# Designing a nanobody against a Clostridium PqqD-family chaperone

The target is a PqqD-family chaperone from lasso peptide biosynthesis in Clostridium; the sequence shown may be one domain of it.

Target: MVSKLISLDSIVSQKEDVDVTELNKEKIMMDLDKGKYFMLNETGSAIWDTINEPKSVSEIIESIIKEYDIDRETCESTVLEYLEKLRHEEIVFIN

Starting nanobody: QVQLQESGGGLVQAGGSLRLSCAASERSLSNYVFGWFRQGPGKEREFAAAILWLTDRTYYADSVKGRFTISRDNDKNTVYLQMNSLKPDDTAVYYCAAQRLNGTSSVVDPGEYDYWGQGTQVTVSS

Predicted structure:
């Protein structure tokens, strides 16, 4: 029942064997183990791309702020919300 | 709303080939995932193959991988299933199905597909 809340110190990693197709600034991803697909909008695609290796949530946020014109408060809430969705779908893992 | 009509079924000897077609009655198919499902005598409907129209990405059940190829023709709004090296166990009614590409879903779960064709019989004689 209980999942740990994602915090700024949480370490995020990508699931292996996710098939990724780029479409403009979005992604269509398929979990080949489960035969499930996931659509990422531009925001989710950017977040996914920052996790090329395990990173803390704070590192992900810093990367997004450096690349995009977004205030920190909005970025933090957006990143945390998106990471919860990706964890729920089991395509990222929180350590 | 998508209407689907399969064709190309029939009787074939083991080791033979058939190509199934699924014509879709929709102006644009880019927002759809198409699947082929099959139901053999006394069996549950099972997944065979799927294609994401927009990206041309495909997924196959292990039982047909390497023998079946799903494809699409953008100009004809048609999905195909090329079936090679057919076996008696491939005997089934084959159904074309479609679901709108949306957020998160499964390509293998028939419950995720909202639109279904009437089916076409494939019989593989030994």
């Amino acid at each position: 029942m209980v999942s740990k809340l994602i915090s700024l110190d949480s370490i995020v990693s990508q699931k292996e064997d996710v098939d990724v197709t780029e479409l403009n600034k979005e992604k269509i991803m398929m979990d080949l183990d489960k035969g499930k697909y996931f659509m990422l909008n531009e925001t989710g695609s950017a977040i996914w791309d920052t996790i090329n290796e395990p990173k803390s949530v704070s590192e992900i946020i810093e990367s997004i702020i450096k690349e995009y014109d977004i205030d920190r408060e909005t970025c933090e809430s957006t990143v945390l919300e998106y990471l919860e969705k990706l964890r729920h779908e089991e395509i990222v893992f929180i350590n | 709303q998508v209407q689907l009509q399969e064709s190309g079924g029939g009787l074939v000897q083991a080791g033979g080939s058939l190509r199934l077609s699924c014509a879709a009655s929709e102006r644009s198919l880019s927002n759809y995932v198409f699947g082929w499902f099959r139901q053999g005598p006394g069996k549950e409907r099972e997944f065979a193959a799927a294609i994401l129209w927009l990206t041309d990405r495909t997924y196959y059940a292990d039982s047909v991988k390497g023998r079946f190829t799903i494809s699409r023709d953008n100009d004809k709004n048609t999905v195909y299933l090329q079936m090679n090296s057919l076996k008696p166990d491939d005997t089934a009614v084959y159904y074309c199905a479609a679901q709108r590409l949306n957020g998160t879903s499964s390509v293998v779960d028939p419950g995720e597909y909202d639109y279904w064709g009437q089916g076409t019989q494939v019989t593989v004689s030994s």

Everything below about structure and binding was computed from modelled complexes, and none of it has been tested in the laboratory. Residues are numbered sequentially along each chain shown, not by an antibody numbering scheme.

## Position 57 in the second binding loop

The first step was R57S, in CDR2, the second of the nanobody's three binding loops. In the starting design, the long, positively charged side chain of R57 packed against D19, an acidic residue on a strand of the target, and formed a salt bridge with it. The mutation replaced it with a short, uncharged side chain.

The R57S variant is predicted to bind more strongly than the starting design, so it became the incumbent. In its model, S57 hydrogen-bonded to the target's D19 and T21. Elsewhere, the binder's L52 now packed on the target's M30, while the binder's L101 lost its contact with M39. Giving up a salt bridge looks like a poor trade, but a small polar side chain may suit this spot because it can hydrogen-bond to D19 and T21 without a full charge having to be held at the interface.

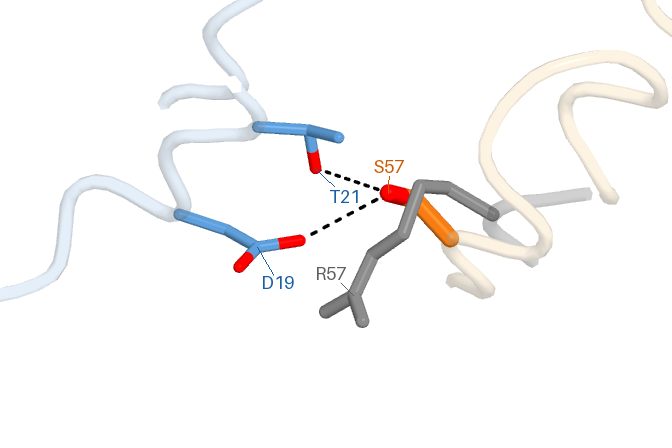
Close-up of R57S beside target residues D19 and T21, with the old side chain in gray, the new one in orange and the target in blue. These views use one predicted model apiece and draw its polar contacts as dashes; the description keeps to bonds found in a majority of the models.

## The third and first binding loops

The next step, L101S, moved to CDR3, the longest of the binding loops. In the incumbent, L101 laid its greasy side chain against Y37, an aromatic residue on a strand of the target. Serine is smaller and polar.

The affinity of the L101S variant probably sinks far below that of the incumbent, which stayed in place. The modelling gave no trustworthy placement for S101, so there are no new contacts to read. The likely reason is that serine has too little hydrophobic surface to replace leucine against Y37.

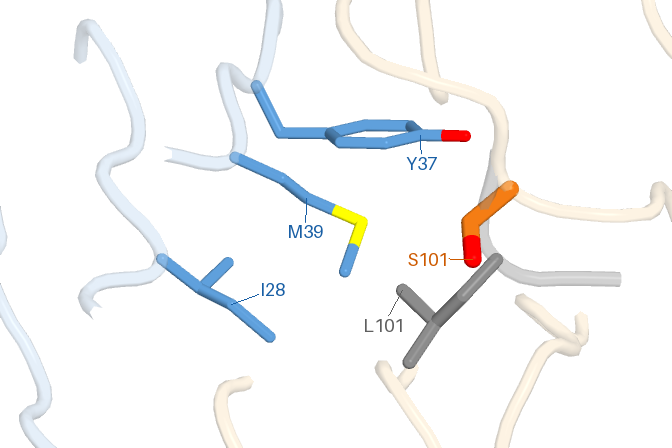
Close-up of L101S, with target residues I28, Y37 and M39.

V33L came next, in CDR1, the first binding loop. V33 also packed on the target's Y37, from another part of the nanobody. Leucine keeps the hydrophobic character and adds a little length.

When introduced into this binder, V33L is predicted to impair binding to the target severely, and the incumbent was unchanged. L33 could not be positioned with any confidence. Since valine and leucine are so alike chemically, size is the natural suspect: there may be no room here for the longer side chain.

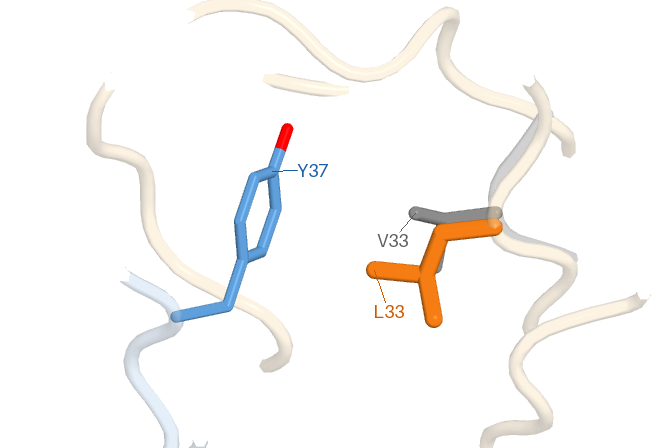
Close-up of V33L, with target residue Y37.

The following step returned to CDR3 with S105Y. S105 sat close to the target's Y37, packing on it and pairing with it through a hydrogen bond between the two backbones. The mutation put a large aromatic ring where there had been a very small side chain.

For the binder carrying S105Y, the association with the target is predicted to be strongly disfavored relative to the incumbent, which was retained. The model did not settle on a reliable position for Y105. A bulky ring probably does not fit where the two backbones come this close.

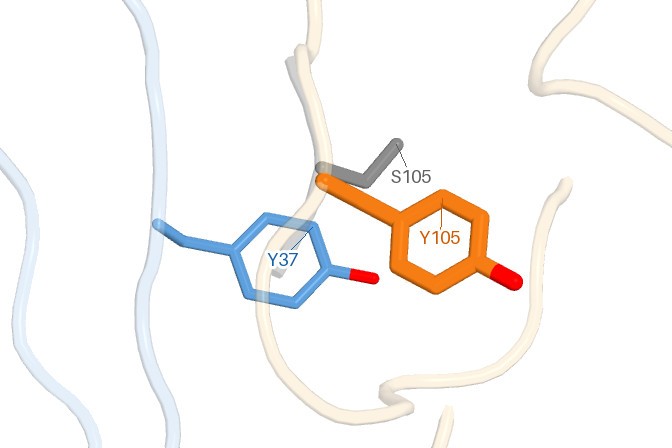
Close-up of S105Y, with target residue Y37.

## Position 52 in the second loop

L52I was tried next, in CDR2. In the incumbent, L52 packed on M30, a hydrophobic residue on a strand of the target. Leucine and isoleucine contain the same atoms, but isoleucine branches closer to the backbone.

The L52I variant is predicted to bind more strongly than the incumbent, and it took over that role. I52 packed on the target's Y37 as well as M30. The binder's S57 lost its hydrogen bond to T21 but kept the one to D19. The isoleucine's different shape probably lets it fill the space between M30 and Y37 better, with no change in hydrophobic character.

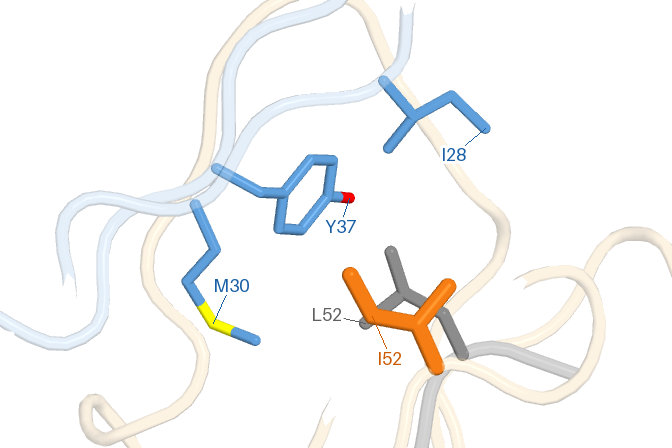
Close-up of L52I, with target residues I28, M30 and Y37.

## Along the third loop

The next step made two mutations in CDR3 together, L101F and V107D. L101 packed on the target's Y37. V107 packed on M30, G35 and Y37, and its backbone hydrogen-bonded with the backbone of G35. The first mutation exchanged one hydrophobic side chain for a larger, aromatic one; the second exchanged a hydrophobic side chain for a negatively charged one.

The double variant's affinity probably sinks far below that of the incumbent, so neither mutation was carried forward. Neither F101 nor D107 had a dependable place in the model. A charge set against M30 and Y37 is an obvious liability, but the two changes were made together, and the result cannot be assigned to either one.

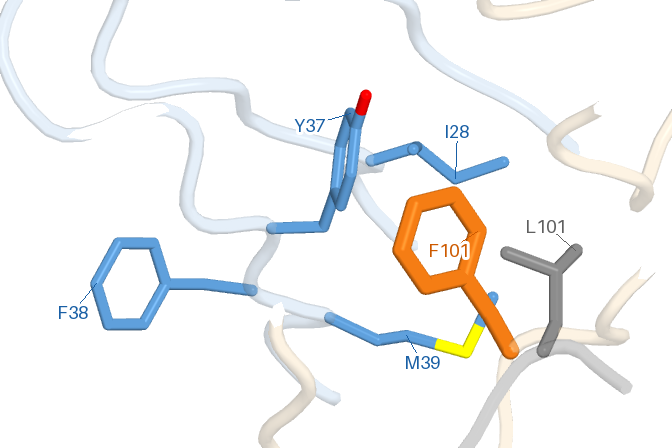
Close-up of L101F, from the step that paired it with V107D, with target residues I28, Y37, F38 and M39.

T104L followed. T104 packed on the target's F38, on the same strand as Y37. Leucine is larger than threonine and has no hydroxyl group.

When introduced into this binder, T104L is predicted to impair binding to the target, though less drastically than the double change before it. The incumbent stayed. L104 packed on F38 and also on E89, a residue on a helix of the target, and the binder's Q99 gained packing on Y37. The added contacts do not explain the poorer result. One possibility is that a purely hydrophobic side chain is poorly matched to the charged E89.

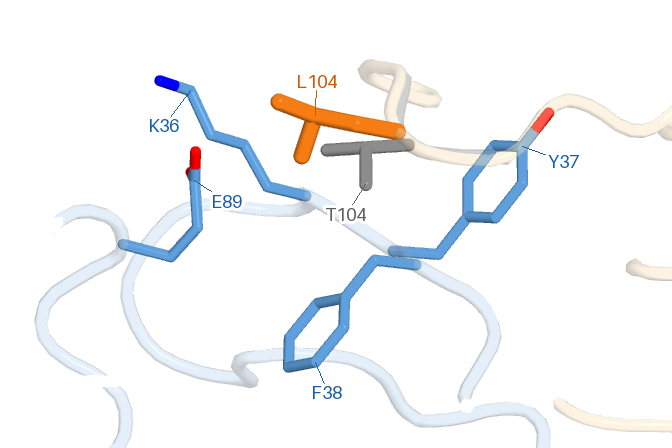
Close-up of T104L, with target residues K36, Y37, F38 and E89.

S106D was the next step, also in CDR3. S106 sat at the margin of the interface, making only slight contact with the target's G35 and K36. Aspartate brought a negative charge close to the positively charged K36.

For the binder carrying S106D, the association with the target is predicted to be disfavored relative to the incumbent, which was again retained. D106 did pack on K36, but no salt bridge appeared in the model. On paper the opposite charges should suit each other, so the contacts leave this loss unexplained.

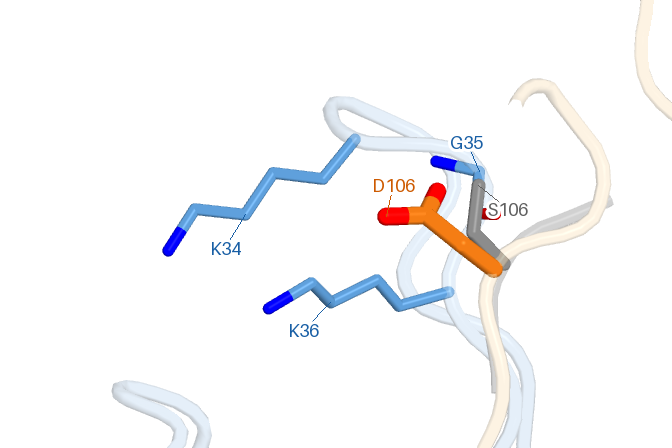
Close-up of S106D, with target residues K34, G35 and K36.

The next mutation, S105P, revisited the position where tyrosine had been tried. The incumbent's S105 still packed on the target's Y37 and paired with it backbone to backbone. Proline is compact, but its ring ties the side chain back to the backbone.

The S105P variant probably binds far less strongly, and the incumbent held. P105 had no well-defined placement. Proline is rigid and lacks the backbone N–H that other residues have, which probably makes it a bad match for a position that relies on backbone pairing.

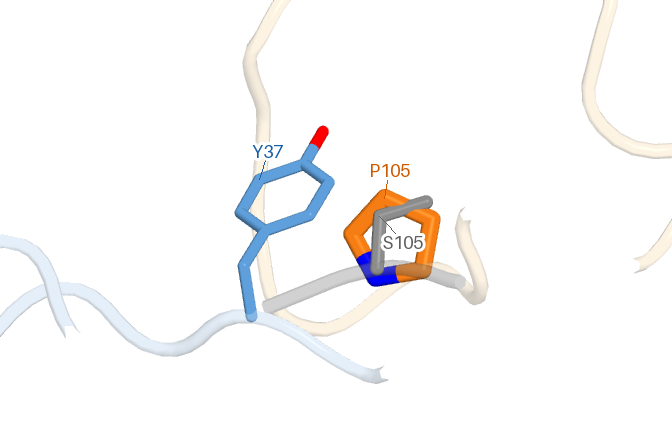
Close-up of S105P, with target residue Y37.

## Positions 59, 55 and 52 in the second loop

Y59D returned to CDR2. Y59 lay across a turn of the target, packing on M30, L32, D33, K34 and G35, while its side chain hydrogen-bonded to the backbone of D33. Aspartate is much smaller, negatively charged and not aromatic.

The affinity of the Y59D variant probably sinks far below that of the incumbent, which remained. The model offered no convincing position for D59. The short side chain cannot replace the broad surface of the tyrosine ring, and its negative charge is probably unwelcome near the target's own D33.

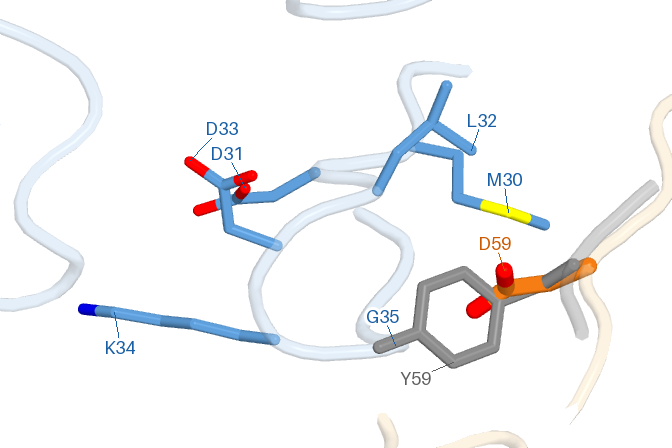
Close-up of Y59D, with target residues M30, D31, L32, D33, K34 and G35.

T55S was a much smaller change, removing a single methyl group. T55 packed on the target's T21 and I28, which lie on neighboring stretches of strand.

When introduced into this binder, T55S is predicted to have almost no effect on binding to the target, and the incumbent was kept. S55 still packed on T21 but no longer on I28. The binder's I52 and L54 packed on I28 instead, which may be why losing the methyl group cost so little.

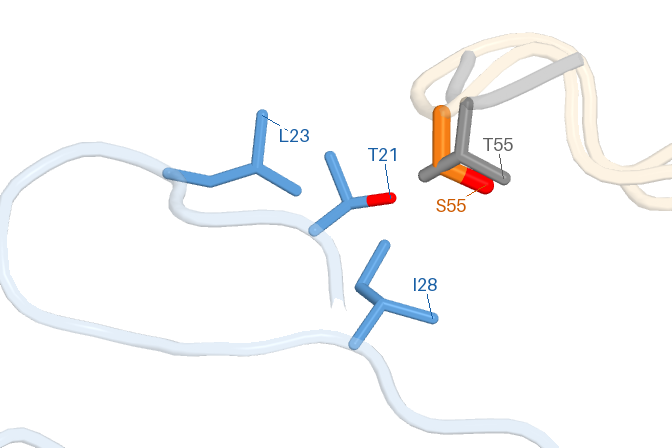
Close-up of T55S, with target residues T21, L23 and I28.

I52V came next, at the position that had earlier changed from leucine to isoleucine. I52 packed on the target's M30 and Y37. Valine has a similar branched shape but is one carbon shorter.

For the binder carrying I52V, the association with the target is predicted to be strongly disfavored relative to the incumbent, which kept its isoleucine. V52 only grazed I28 and M30, and its contact with Y37 was gone. The shorter side chain probably leaves the space between M30 and Y37 underfilled.

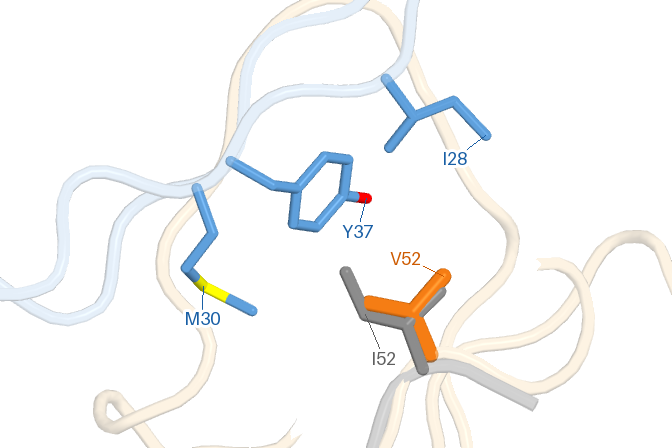
Close-up of I52V, with target residues I28, M30 and Y37.

## Back in the third loop

L101Y put another side chain at position 101, where the incumbent's leucine packed on the target's Y37. Tyrosine is aromatic like the residue it would face, but it is larger than leucine and carries a polar hydroxyl.

The L101Y variant probably binds far less strongly, and the incumbent was unchanged. Y101 was not placed with confidence. With serine also predicted to do badly here, the spot seems to need a hydrophobic side chain of moderate size.

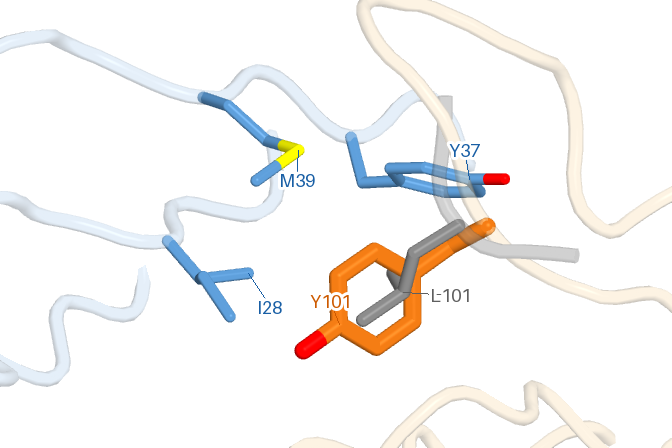
Close-up of L101Y, with target residues I28, Y37 and M39.

The following step combined N102R and S105G. N102 hydrogen-bonded to the target's Y37 through its backbone, not its side chain. S105 paired with Y37 backbone to backbone and packed on it. One mutation introduced a long, positively charged side chain; the other removed a side chain altogether.

The double variant's affinity probably rises above that of the incumbent, and both mutations were carried forward. R102 and G105 kept their backbone hydrogen bonds to Y37, although G105 no longer packed on it. The side chain of the binder's T104 now hydrogen-bonded to the backbone of Y37 and gave up its packing on F38. Glycine probably suits the close backbone pairing at 105, but the two mutations were never tested apart, so the gain belongs to the pair.

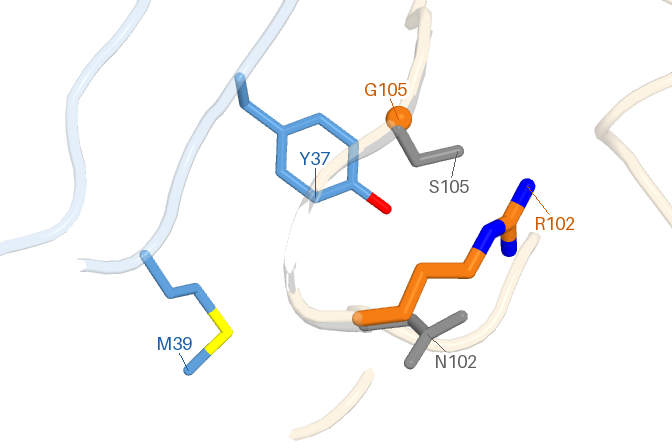
Close-up of S105G and N102R, with target residues Y37 and M39.

T104S was tried on this new incumbent. T104 used its side chain to hydrogen-bond to the backbone of the target's Y37. Serine keeps the hydroxyl and drops a methyl group.

When introduced into this binder, T104S is predicted to have next to no effect on binding to the target, so the incumbent stayed. S104 packed on F38 instead of hydrogen-bonding to Y37. One modest contact seems to have replaced another, which fits a position that accepts small polar side chains.

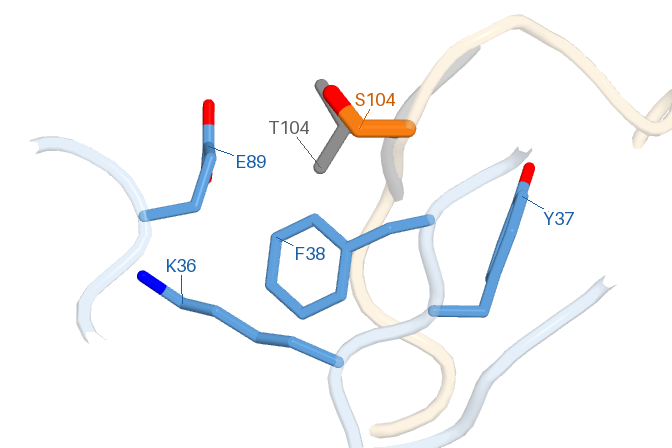
Close-up of T104S, with target residues K36, Y37, F38 and E89.

## The second loop with its neighbor in the third

The next step paired Y59W in CDR2 with G103D in CDR3. Y59 packed on the target's M30, L32 and G35, and G103 paired backbone to backbone with M39. Tryptophan is a larger aromatic residue than tyrosine, while aspartate adds a charged side chain where glycine had none.

For the binder carrying both mutations, the association with the target is predicted to be strongly disfavored relative to the incumbent, which was retained. W59 still packed on M30 and L32 but lost G35, and D103 kept its backbone pairing with M39. The binder's T104 packed on F38, while S57 lost its hydrogen bond to D19. The larger ring or the new charge could be at fault, and this step cannot separate them.

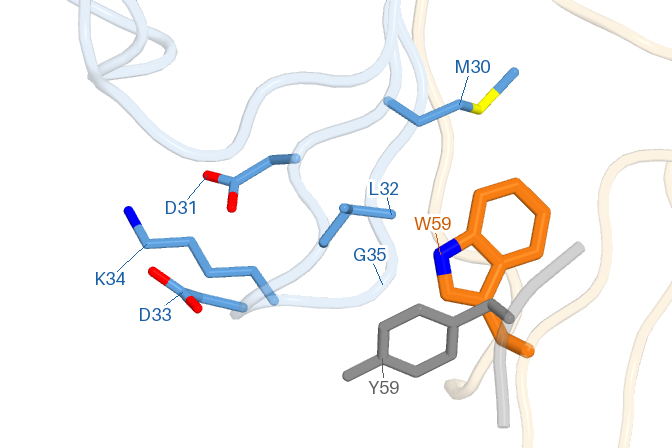
Close-up of Y59W, from the step that paired it with G103D, with target residues M30, D31, L32, D33, K34 and G35.

T55S was then tried again, this time with R102 and G105 in the background. As before, T55 packed on the target's T21 and I28.

The T55S variant probably binds about as strongly as the incumbent, which was not replaced. S55 packed on both T21 and I28, L54 also reached I28, and S57 hydrogen-bonded to T21. The methyl group again seems to matter little.

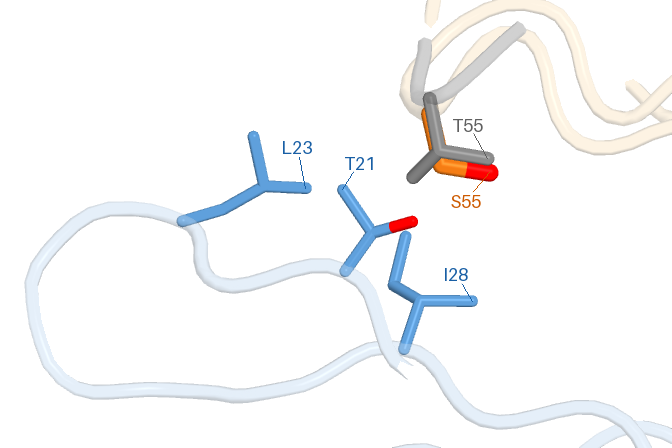
Close-up of T55S in the later background, with target residues T21, L23 and I28.

## The final design

The best design overall was therefore the one from the step that combined N102R and S105G. It differs from the starting nanobody by R57S, L52I, N102R and S105G, and it is predicted to bind far better than that starting point. Confidence in its modelled interface is only moderate.

Final nanobody: QVQLQESGGGLVQAGGSLRLSCAASERSLSNYVFGWFRQGPGKEREFAAAIIWLTDSTYYADSVKGRFTISRDNDKNTVYLQMNSLKPDDTAVYYCAAQRLRGTGSVVDPGEYDYWGQGTQVTVSS

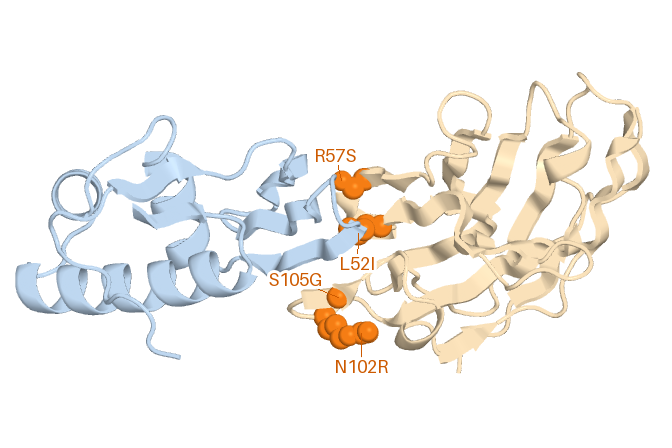
The whole final complex, with the target in pale blue, the binder in pale orange and the side chains that differ from the start shown as orange spheres.

## What this target wants from a binder

The predictions favor a binder built around the target's Y37. Hydrophobic side chains of the right size should surround it: valine at 33, isoleucine at 52 and leucine at 101. Small departures appear costly, since leucine at 33 and valine at 52 were both predicted to do badly, as were serine and tyrosine at 101. Phenylalanine at 101 remains unresolved because it was tried only alongside V107D.

The stretch from 102 to 107 works largely through its backbone, along the target strand from G35 to M39. Position 105 should stay slim, with glycine the best choice so far, though its predicted gain came together with N102R; tyrosine and proline are best avoided. Position 104 favors threonine or serine over leucine, and serine looks better than aspartate at 106. Valine at 107 makes sensible hydrophobic contacts, but its replacement was never tested alone.

In the second loop, a small polar serine at 57 is favored over arginine, even with the acidic D19 opposite. Tyrosine at 59 covers the turn around L32 and should not give way to aspartate; tryptophan is doubtful, having been tried only with G103D. Position 55 is predicted to tolerate threonine or serine equally well. Overall, the predictions favor close-fitting hydrophobic side chains around Y37 and M30, small polar ones near D19 and T21, and little bulk where the backbones pair.